An arginine juts from an otherwise largely hydrophobic helical surface on the target, a bacterial Gcp-like domain-containing protein. A 94-residue minibinder is modelled with its second and third helices against this surface. All structures and binding outcomes here are computational estimates, and none has been measured.

Target sequence: MYLFIDTISNPVTYILFDSERNIVSEDFLELRGRESEYFLDSLLEFLSKNSLGYKDLQGVIVVNGPGSFTAMRIITLTINTLSFVHYIPLYSVDYFMLGELSGWTYPLLLRANRGEYLLKKAGNTIPELIAISDIEPGTYFGIGDVNDFTNGTISIQSTLRYPVFCKNFPIENPTERIEPIYIKKPNIT

Starting binder: EEEDDDDDDDDRERNRRLRKEFRKEMRKLIKQFLEEMKDEDDEEKKQEKIISLFKFLVKEFFIMLKELGDDDEEEEEVEEEFEDLMKELLYSLR

This is the structural model for those sequences.
């Protein structure tokens, strides 16, 4: 069993998939700014519902950004602690890679700050901060706020196809710890 | 009522004492735990004790946050301090 964790977006997402890459269980939790307080208990409860402890996992895949990490310090610390204690391999995936592996096509937009987005034009490019007023009209994949695009010239499609992601994610080269990617750094990759 | 002008200073001093006492107690618990682990040869038992301590420390951290009130800057400082304590624990286990 492999565990996928996304706590950066709301709802918080847990996905279990097997060695054949088939989803066994999913959970989507509305923790609404209390993510760090309830993360450990909610994760262990999800695993327990599936008759698993953390020690039974073959690996854990964690979305590490880009994002604002005000709440992520405790969550990242918790995951790194659990995997350290139980010797469970960790894998990072950023949101651009998650989207790409889920069937999103370039260009991609991710909401960064108030009035700003990260634009990634192609898979081998570095994301750029771009003001909303500078975004060319069109349809994009990514994550955005509908209130940022009130005149209808820009549309962002945000559906993540987790079954496609689970079959495509390369379970290779584990990391010893999850390292967050911060929006404010110019080299977000 | 204006007779409570000293209440802000009392609250800041109370919070400073709470934060100082929290750090002292957590470091004491971590030190005692690390001494106990030197004699623990059963890896499964050691893992259970580490997770048990981590759960307790996270719980105490959130209890202390609630006692500090709604000062966002102070909460961010305490979160950073707690992260540093937990990184120290992990480093000491390896």
């Amino acid at each position: 069993m492999y565990l996928f964790i996304d706590t950066i977006s709301n709802p918080v997402t847990y996905i279990l998939f097997d060695s054949e890459r088939n989803i066994v269980s999913e959970d989507f939790l509305e923790l609404r700014g209390r993510e760090s307080e309830y993360f450990l208990d909610s994760l262990l409860e999800f695993l327990s519902k599936n008759s698993l402890g953390y020690k039974d996992l073959q690996g854990v895949i964690v979305v590490n950004g880009p994002g604002s990490f005000t709440a992520m310090r405790i969550i990242t610390l918790t995951i790194n602690t659990l995997s350290f204690v139980h010797y469970i391999p960790l894998y990072s995936v950023d949101y651009f890679m998650l989207g790409e592996l889920s069937g999103w096509t370039y260009p991609l937009l991710l909401r960064a700050n108030r009035g700003e987005y990260l634009l990634k034009k192609a898979g081998n490019t570095i994301p750029e901060l771009i003001a909303i007023s500078d975004i060319e009209p069109g349809t994009y994949f990514g994550i955005g706020d509908v209130n940022d695009f009130t005149n209808g010239t820009i549309s962002i499609q945000s559906t993540l196809r987790y079954p496609v992601f689970c079959k495509n994610f390369p379970i290779e080269n584990p990391t010893e710890r999850i390292e967050p990617i911060y929006i404010k750094k110019p080299n977000i990759t | 009522e204006e007779e409570d002008d000293d209440d802000d200073d009392d609250d800041r001093e109370r919070n400073r004492r709470l934060r100082k006492e929290f750090r002292k107690e957590m470091r004491k618990l971590i030190k005692q735990f690390l001494e106990e682990m030197k004699d623990e040869d059963d890896e499964e038992k050691k893992q259970e004790k580490i997770i048990s301590l981590f759960k307790f420390l996270v719980k105490e951290f959130f209890i202390m946050l609630k006692e500090l009130g709604d000062d966002d800057e102070e909460e961010e400082e305490v979160e950073e301090e707690f992260e540093d304590l937990m990184k120290e624990l992990l480093y000491s286990l390896r």

Each variant is made from, and compared with, the incumbent, the best design so far. Swaps are always in the binder, and they carry forward only when a variant becomes the incumbent.

## Variant 1: positions 72 and 79

Serine in place of Asp72, with phenylalanine in place of Glu79, is predicted to be beneficial. Both lie in helix 3, but position 72 has no stable target contact. Where Glu79 only grazed target Thr70, the ring packs against target Phe69, Thr70 and Arg73. That added burial plausibly outweighs binder Phe61 losing target Ile74. This variant becomes the incumbent.

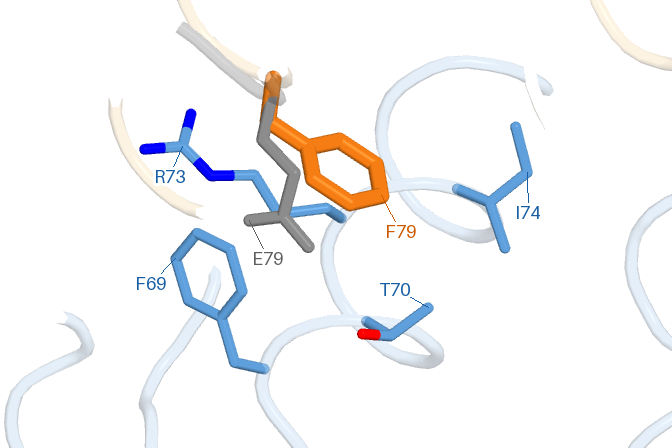
Phenylalanine (orange) in place of Glu79 (gray, from the old binder overlaid on the new pose), with target Phe69, Thr70, Arg73 and Ile74 in blue. The close-ups each come from a single predicted structure, whose polar contacts are dashed; the text follows the consensus of the predictions, so the two can differ.

## Variant 2: positions 47 and 50

With isoleucine in place of Gln47 and tyrosine in place of Ile50, both in helix 2, predicted affinity decreases. Gln47 hydrogen-bonds to the backbone of target Val85 and rests against Val85 and His86; isoleucine keeps only the Val85 packing. Tyrosine adds target Thr81, apparently too little compensation, though contacts also shift elsewhere.

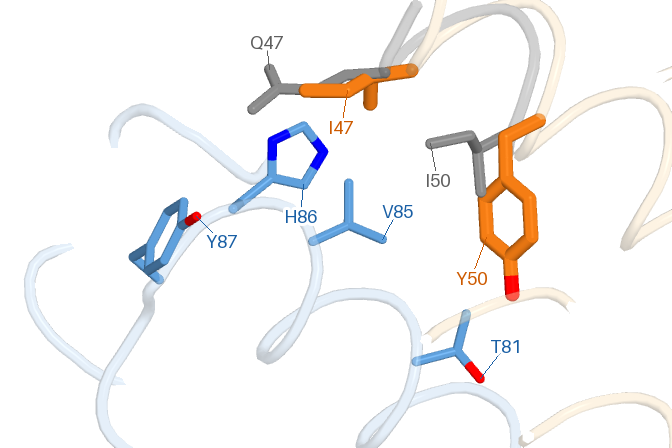
Isoleucine and tyrosine in place of Gln47 and Ile50, near target Thr81, Val85 and His86.

## Variant 3: positions 55 and 73

Tyrosine in place of Lys55 and asparagine in place of Glu73 make a far poorer predicted binder. Lys55, in helix 2, lies against target Leu40 and forms a salt bridge with target Asp41. Tyrosine touches both and hydrogen-bonds to Asp41, but is uncharged. With binder position 73 off the interface, the lost charge pairing is the likelier cause.

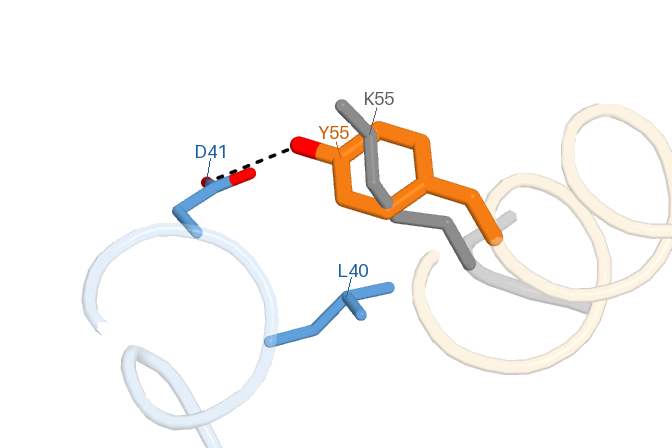
Tyrosine in place of Lys55, beside target Leu40 and Asp41.

## Variant 4: positions 47 and 76

Histidine in place of Gln47, with glutamine in place of Glu76, is predicted to be severely damaging. Position 76 keeps its contact with target Phe69. Histidine, however, loses the backbone hydrogen bond and merely brushes target Val85 and His86, suggesting that its rigid ring cannot reproduce glutamine's reach.

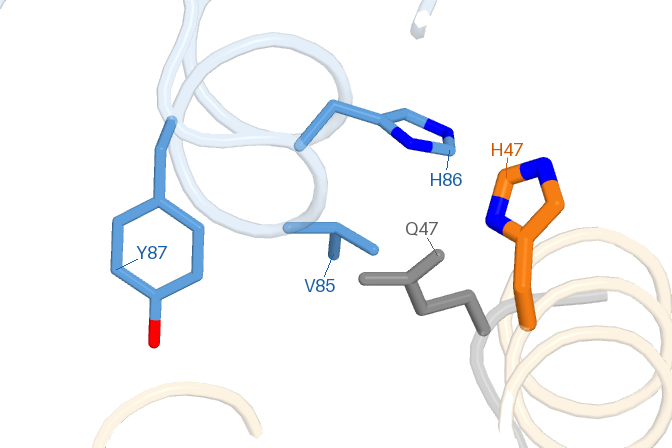
Histidine in place of Gln47, with target Val85, His86 and Tyr87.

## Variant 5: positions 55 and 91

Given isoleucine in place of Lys55 and glutamate in place of Tyr91, predicted affinity decreases sharply. Isoleucine still meets target Leu40 but cannot pair with Asp41, and position 91, in helix 3, lets go of target Phe84. Binder Gln47 also loses its packing against target His86, and binder Lys66 nears the like-charged target Arg34. The missing salt bridge is again a suspect, though not the only one.

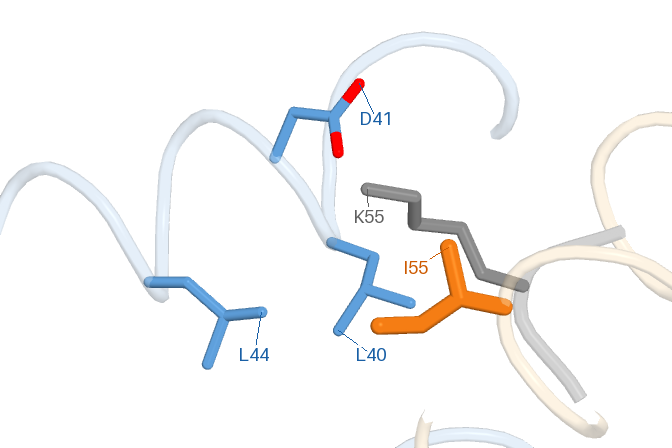
Isoleucine in place of Lys55, near target Leu40, Asp41 and Leu44.

## Variant 6: positions 47 and 80

With phenylalanine in place of Gln47 and lysine in place of Glu80, the design is far less likely to bind, by the model. It cannot be placed reliably, so there are no new contacts to read. Either swap could hurt: the ring cannot donate glutamine's hydrogen bond, and lysine might repel the nearby target Arg73.

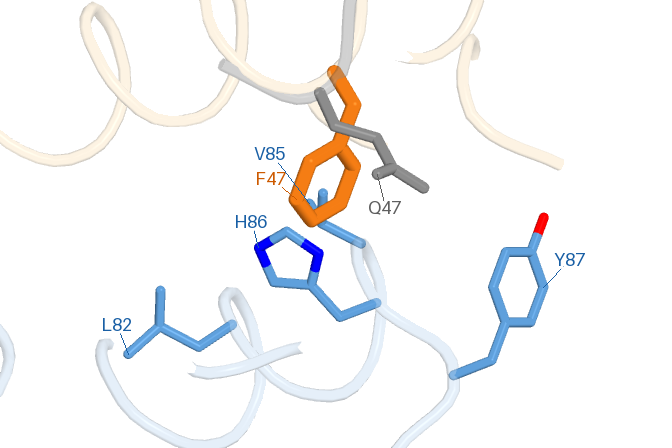
Phenylalanine in place of Gln47, overlaid on the earlier pose, with target Leu82, Val85, His86 and Tyr87.

## Variant 7: positions 78 and 86

Alanine in place of Val78 and isoleucine in place of Met86, both in helix 3, are predicted to be highly advantageous together. The contacts do not explain why: position 78 stays off the target, and either residue at 86 meets target Leu77. The less flexible isoleucine may cost less to immobilize, but neither swap is tested alone. Both pass into the new incumbent.

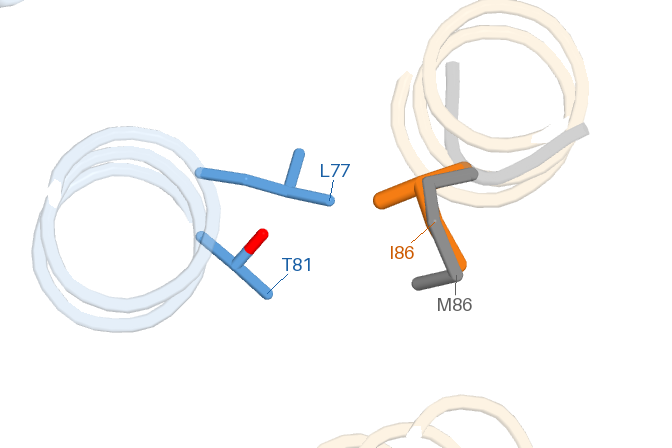
Isoleucine in place of Met86, beside target Leu77 and Thr81.

## Variant 8: positions 54 and 94

Leucine in place of Phe54, with aspartate in place of Arg94, is predicted to be strongly deleterious, and no trustworthy arrangement emerges. In the incumbent, Phe54 reaches from helix 2 to target Leu40, Leu77, Thr78 and Thr81. The terminal Arg94 lies against target Phe84 and Tyr87 and hydrogen-bonds to the Phe84 backbone. Smaller side chains could undermine either anchor.

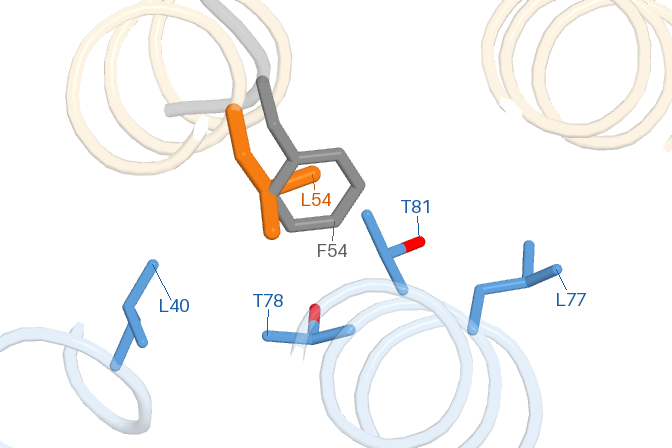
Leucine in place of Phe54, with target Leu40, Leu77, Thr78 and Thr81.

## Variant 9: positions 79 and 90

Glutamate in place of Phe79 and phenylalanine in place of Leu90 give a much poorer predicted binder. Position 79 keeps target Thr70 and Ile74 but loses Arg73, while position 90 retains target Thr81 and Phe84. Binder Tyr91 also loses Phe84, among other shifts. This fits a preference for a ring at 79, although extra bulk at 90 may contribute.

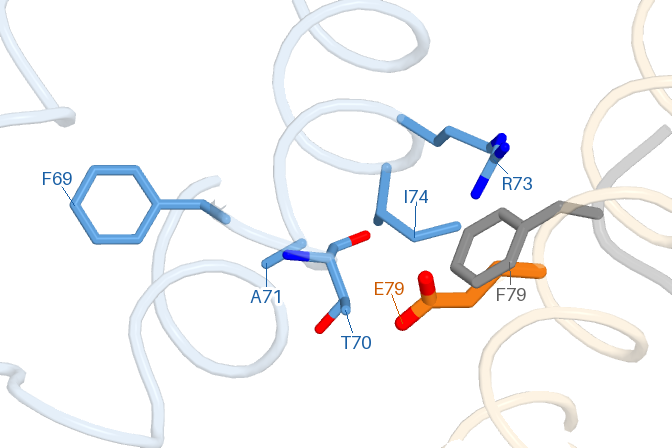
Glutamate in place of Phe79, near target Phe69, Thr70, Arg73 and Ile74.

## Variant 10: positions 62 and 80

With leucine in place of Phe62 and aspartate in place of Glu80, predicted affinity increases. Leucine preserves helix 2's contacts with target Ser36 and Ile74. Aspartate, in helix 3, forms a salt bridge with target Arg73, which the longer glutamate only skimmed. That pairing may explain the gain, but binder Phe61 also regains target Ile74, and binder Glu75 engages target Phe69 and Thr70. This variant takes over as incumbent.

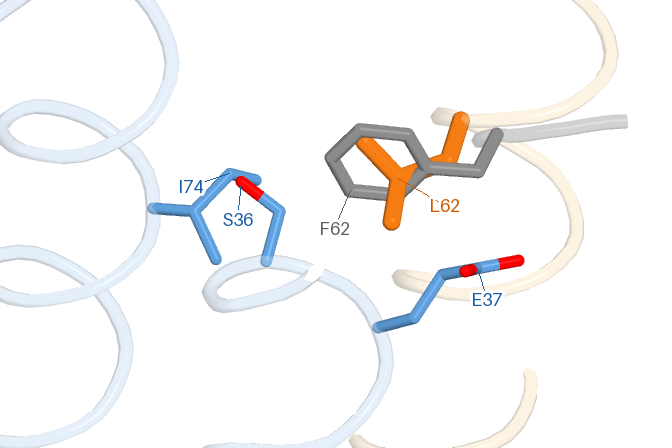
Leucine in place of Phe62, beside target Ser36, Glu37 and Ile74.

## Variant 11: positions 44 and 74

Aspartate in place of both Glu44 and Glu74 is predicted to be neutral. Asp44, in helix 2, turns a glancing contact with target Lys55 into a salt bridge, while binder position 74 stays clear of the target. A new ion pair need not help, perhaps because water competes for the charges. The incumbent stays.

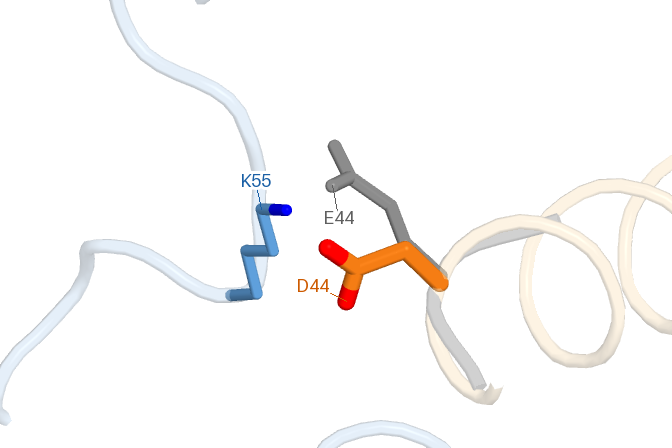
Aspartate in place of Glu44, with target Lys55.

## Variant 12: positions 21 and 50

Lysine in place of Glu21 and valine in place of Ile50 leave predicted affinity about the same. Position 21, in helix 1, makes no lasting target contact, and either residue at 50 scarcely reaches target Val85, so there seems little to gain or lose.

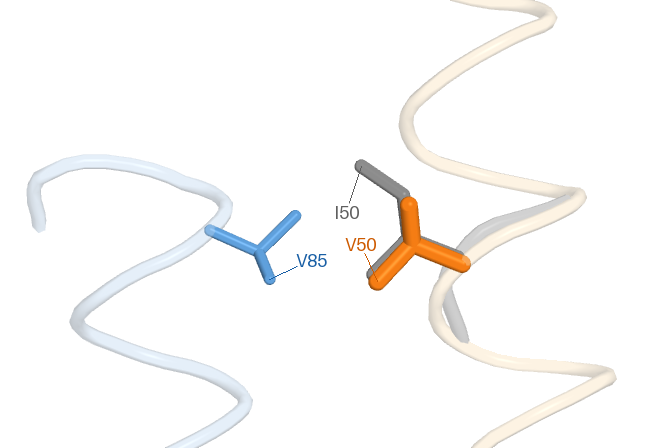
Valine in place of Ile50, near target Val85.

## Variant 13: positions 75 and 91

Leucine in place of Glu75, with lysine in place of Tyr91, is predicted to be tolerated, without benefit. Position 75, in helix 3, gives up its hydrogen bond to target Thr70 and most of its contact with Phe69. Position 91 loses target Phe84, while binder Leu93 picks up target Val85. Tyr91 thus looks dispensable, which points further toward the Lys55 swap in variant 5.

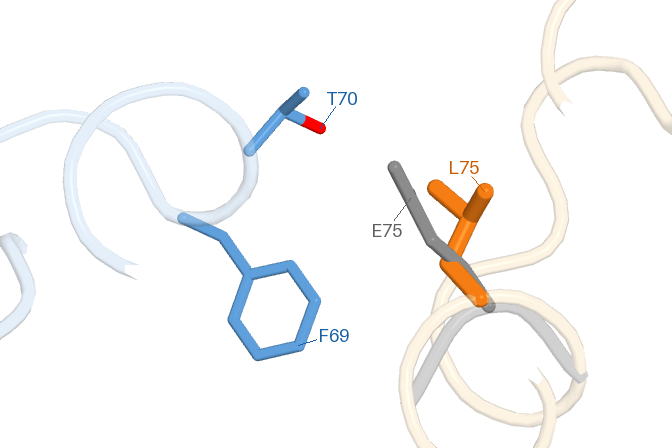
Leucine in place of Glu75, beside target Phe69 and Thr70.

## Variant 14: positions 75 and 76

With leucine in place of Glu75 and valine in place of Glu76, the design is about as likely to bind, by the model. Both new residues lean on target Phe69, as the glutamates did. The hydrogen bond to target Thr70 again disappears without evident cost, suggesting a permissive patch.

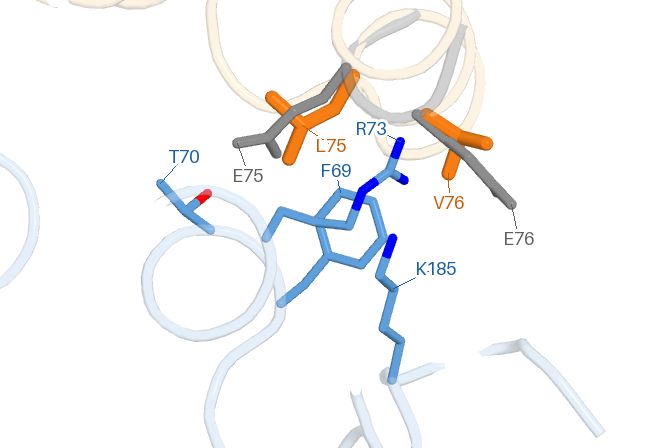
Leucine and valine in place of Glu75 and Glu76, with target Phe69, Thr70, Arg73 and Lys185.

## Variant 15: positions 54 and 65

Tyrosine in place of Phe54, with alanine in place of Leu65, is predicted to be neutral. Tyrosine keeps the ring's packing partners and adds hydrogen bonding to target Thr78, including its backbone. Alanine, also in helix 2, sheds only a faint contact with target Thr70. The cost of stripping water from the hydroxyl may cancel the new bonding.

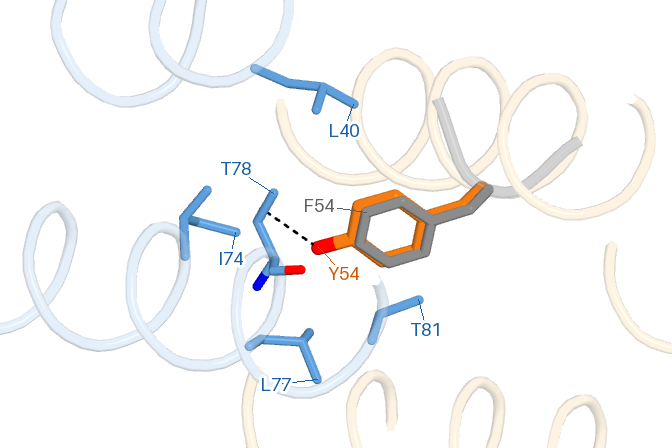
Tyrosine in place of Phe54, among target Leu40, Leu77, Thr78 and Thr81.

## Variant 16: positions 61 and 82

With lysine in place of Phe61 and methionine in place of Phe82, predicted affinity decreases steeply. Methionine maintains helix 3's contact with target Leu77, but lysine, in helix 2, abandons target Ile74. Earlier incumbents managed without that contact, so the cause may instead be disturbed packing between the binder's helices, from either swap.

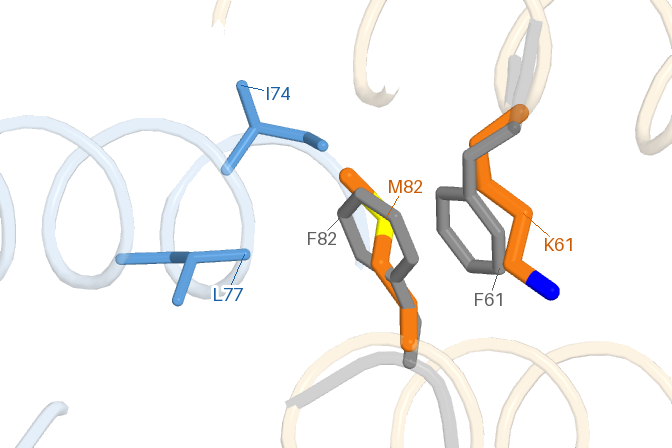
Lysine and methionine in place of Phe61 and Phe82, near target Ile74 and Leu77.

## Variant 17: positions 47 and 54

Valine in place of Gln47, with tryptophan in place of Phe54, is predicted to be very damaging. Valine still touches target Val85 and His86 but hydrogen-bonds to neither. Tryptophan loses target Leu40, and binder Ile51 slips off target Val85. The larger ring may fit poorly, though losing glutamine could be enough.

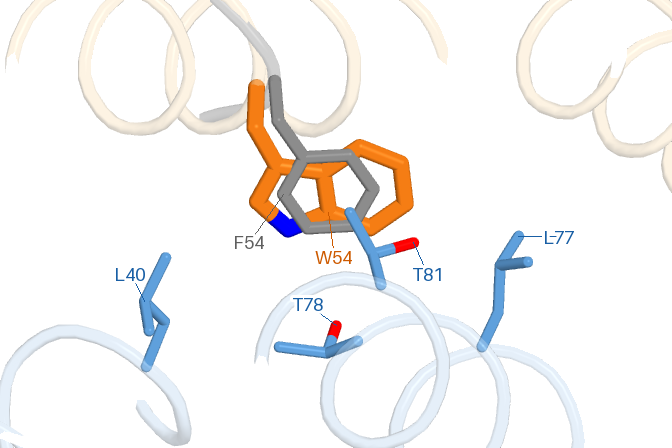
Tryptophan in place of Phe54, with target Leu40, Leu77, Thr78 and Thr81.

## The resulting design

Variant 10 is the best overall, and a far better predicted binder than the start. It carries Ser72 and Phe79 from variant 1, Ala78 and Ile86 from variant 7, and its own Leu62 and Asp80.

Final binder: EEEDDDDDDDDRERNRRLRKEFRKEMRKLIKQFLEEMKDEDDEEKKQEKIISLFKFLVKEFLIMLKELGDDSEEEEEAFDEFEDLIKELLYSLR

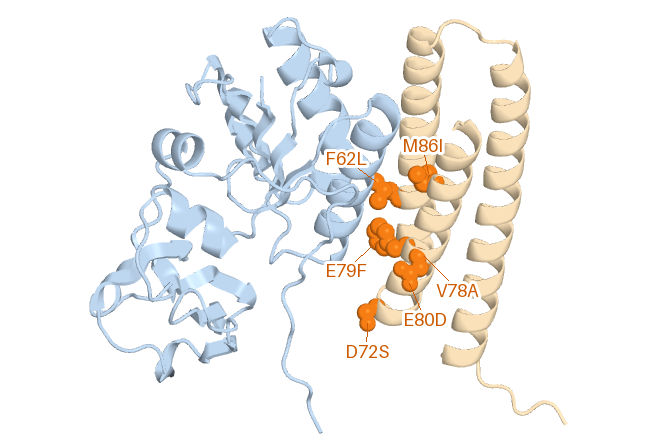
The final complex, with the target pale blue, the binder pale orange, and side chains that differ from the start as orange spheres.

Because swaps come in pairs, preferences at single positions are inferences. On binder helix 2, the predictions favor glutamine at 47 to hydrogen-bond with the target's Val85 backbone, phenylalanine or tyrosine at 54 against target Leu40, Leu77, Thr78 and Thr81, and lysine at 55 to pair with target Asp41. On helix 3, they favor phenylalanine at 79 and aspartate at 80 around target Arg73, and isoleucine at 86 against target Leu77, accompanied by alanine at 78.

Binder positions 44, 75, 76 and 91 appear more forgiving, and extra polar contacts alone promise little. The predictions argue against replacing Gln47, removing the charge at 55, markedly resizing the side chain at 54, or putting a charged residue in place of Phe61 or Phe79.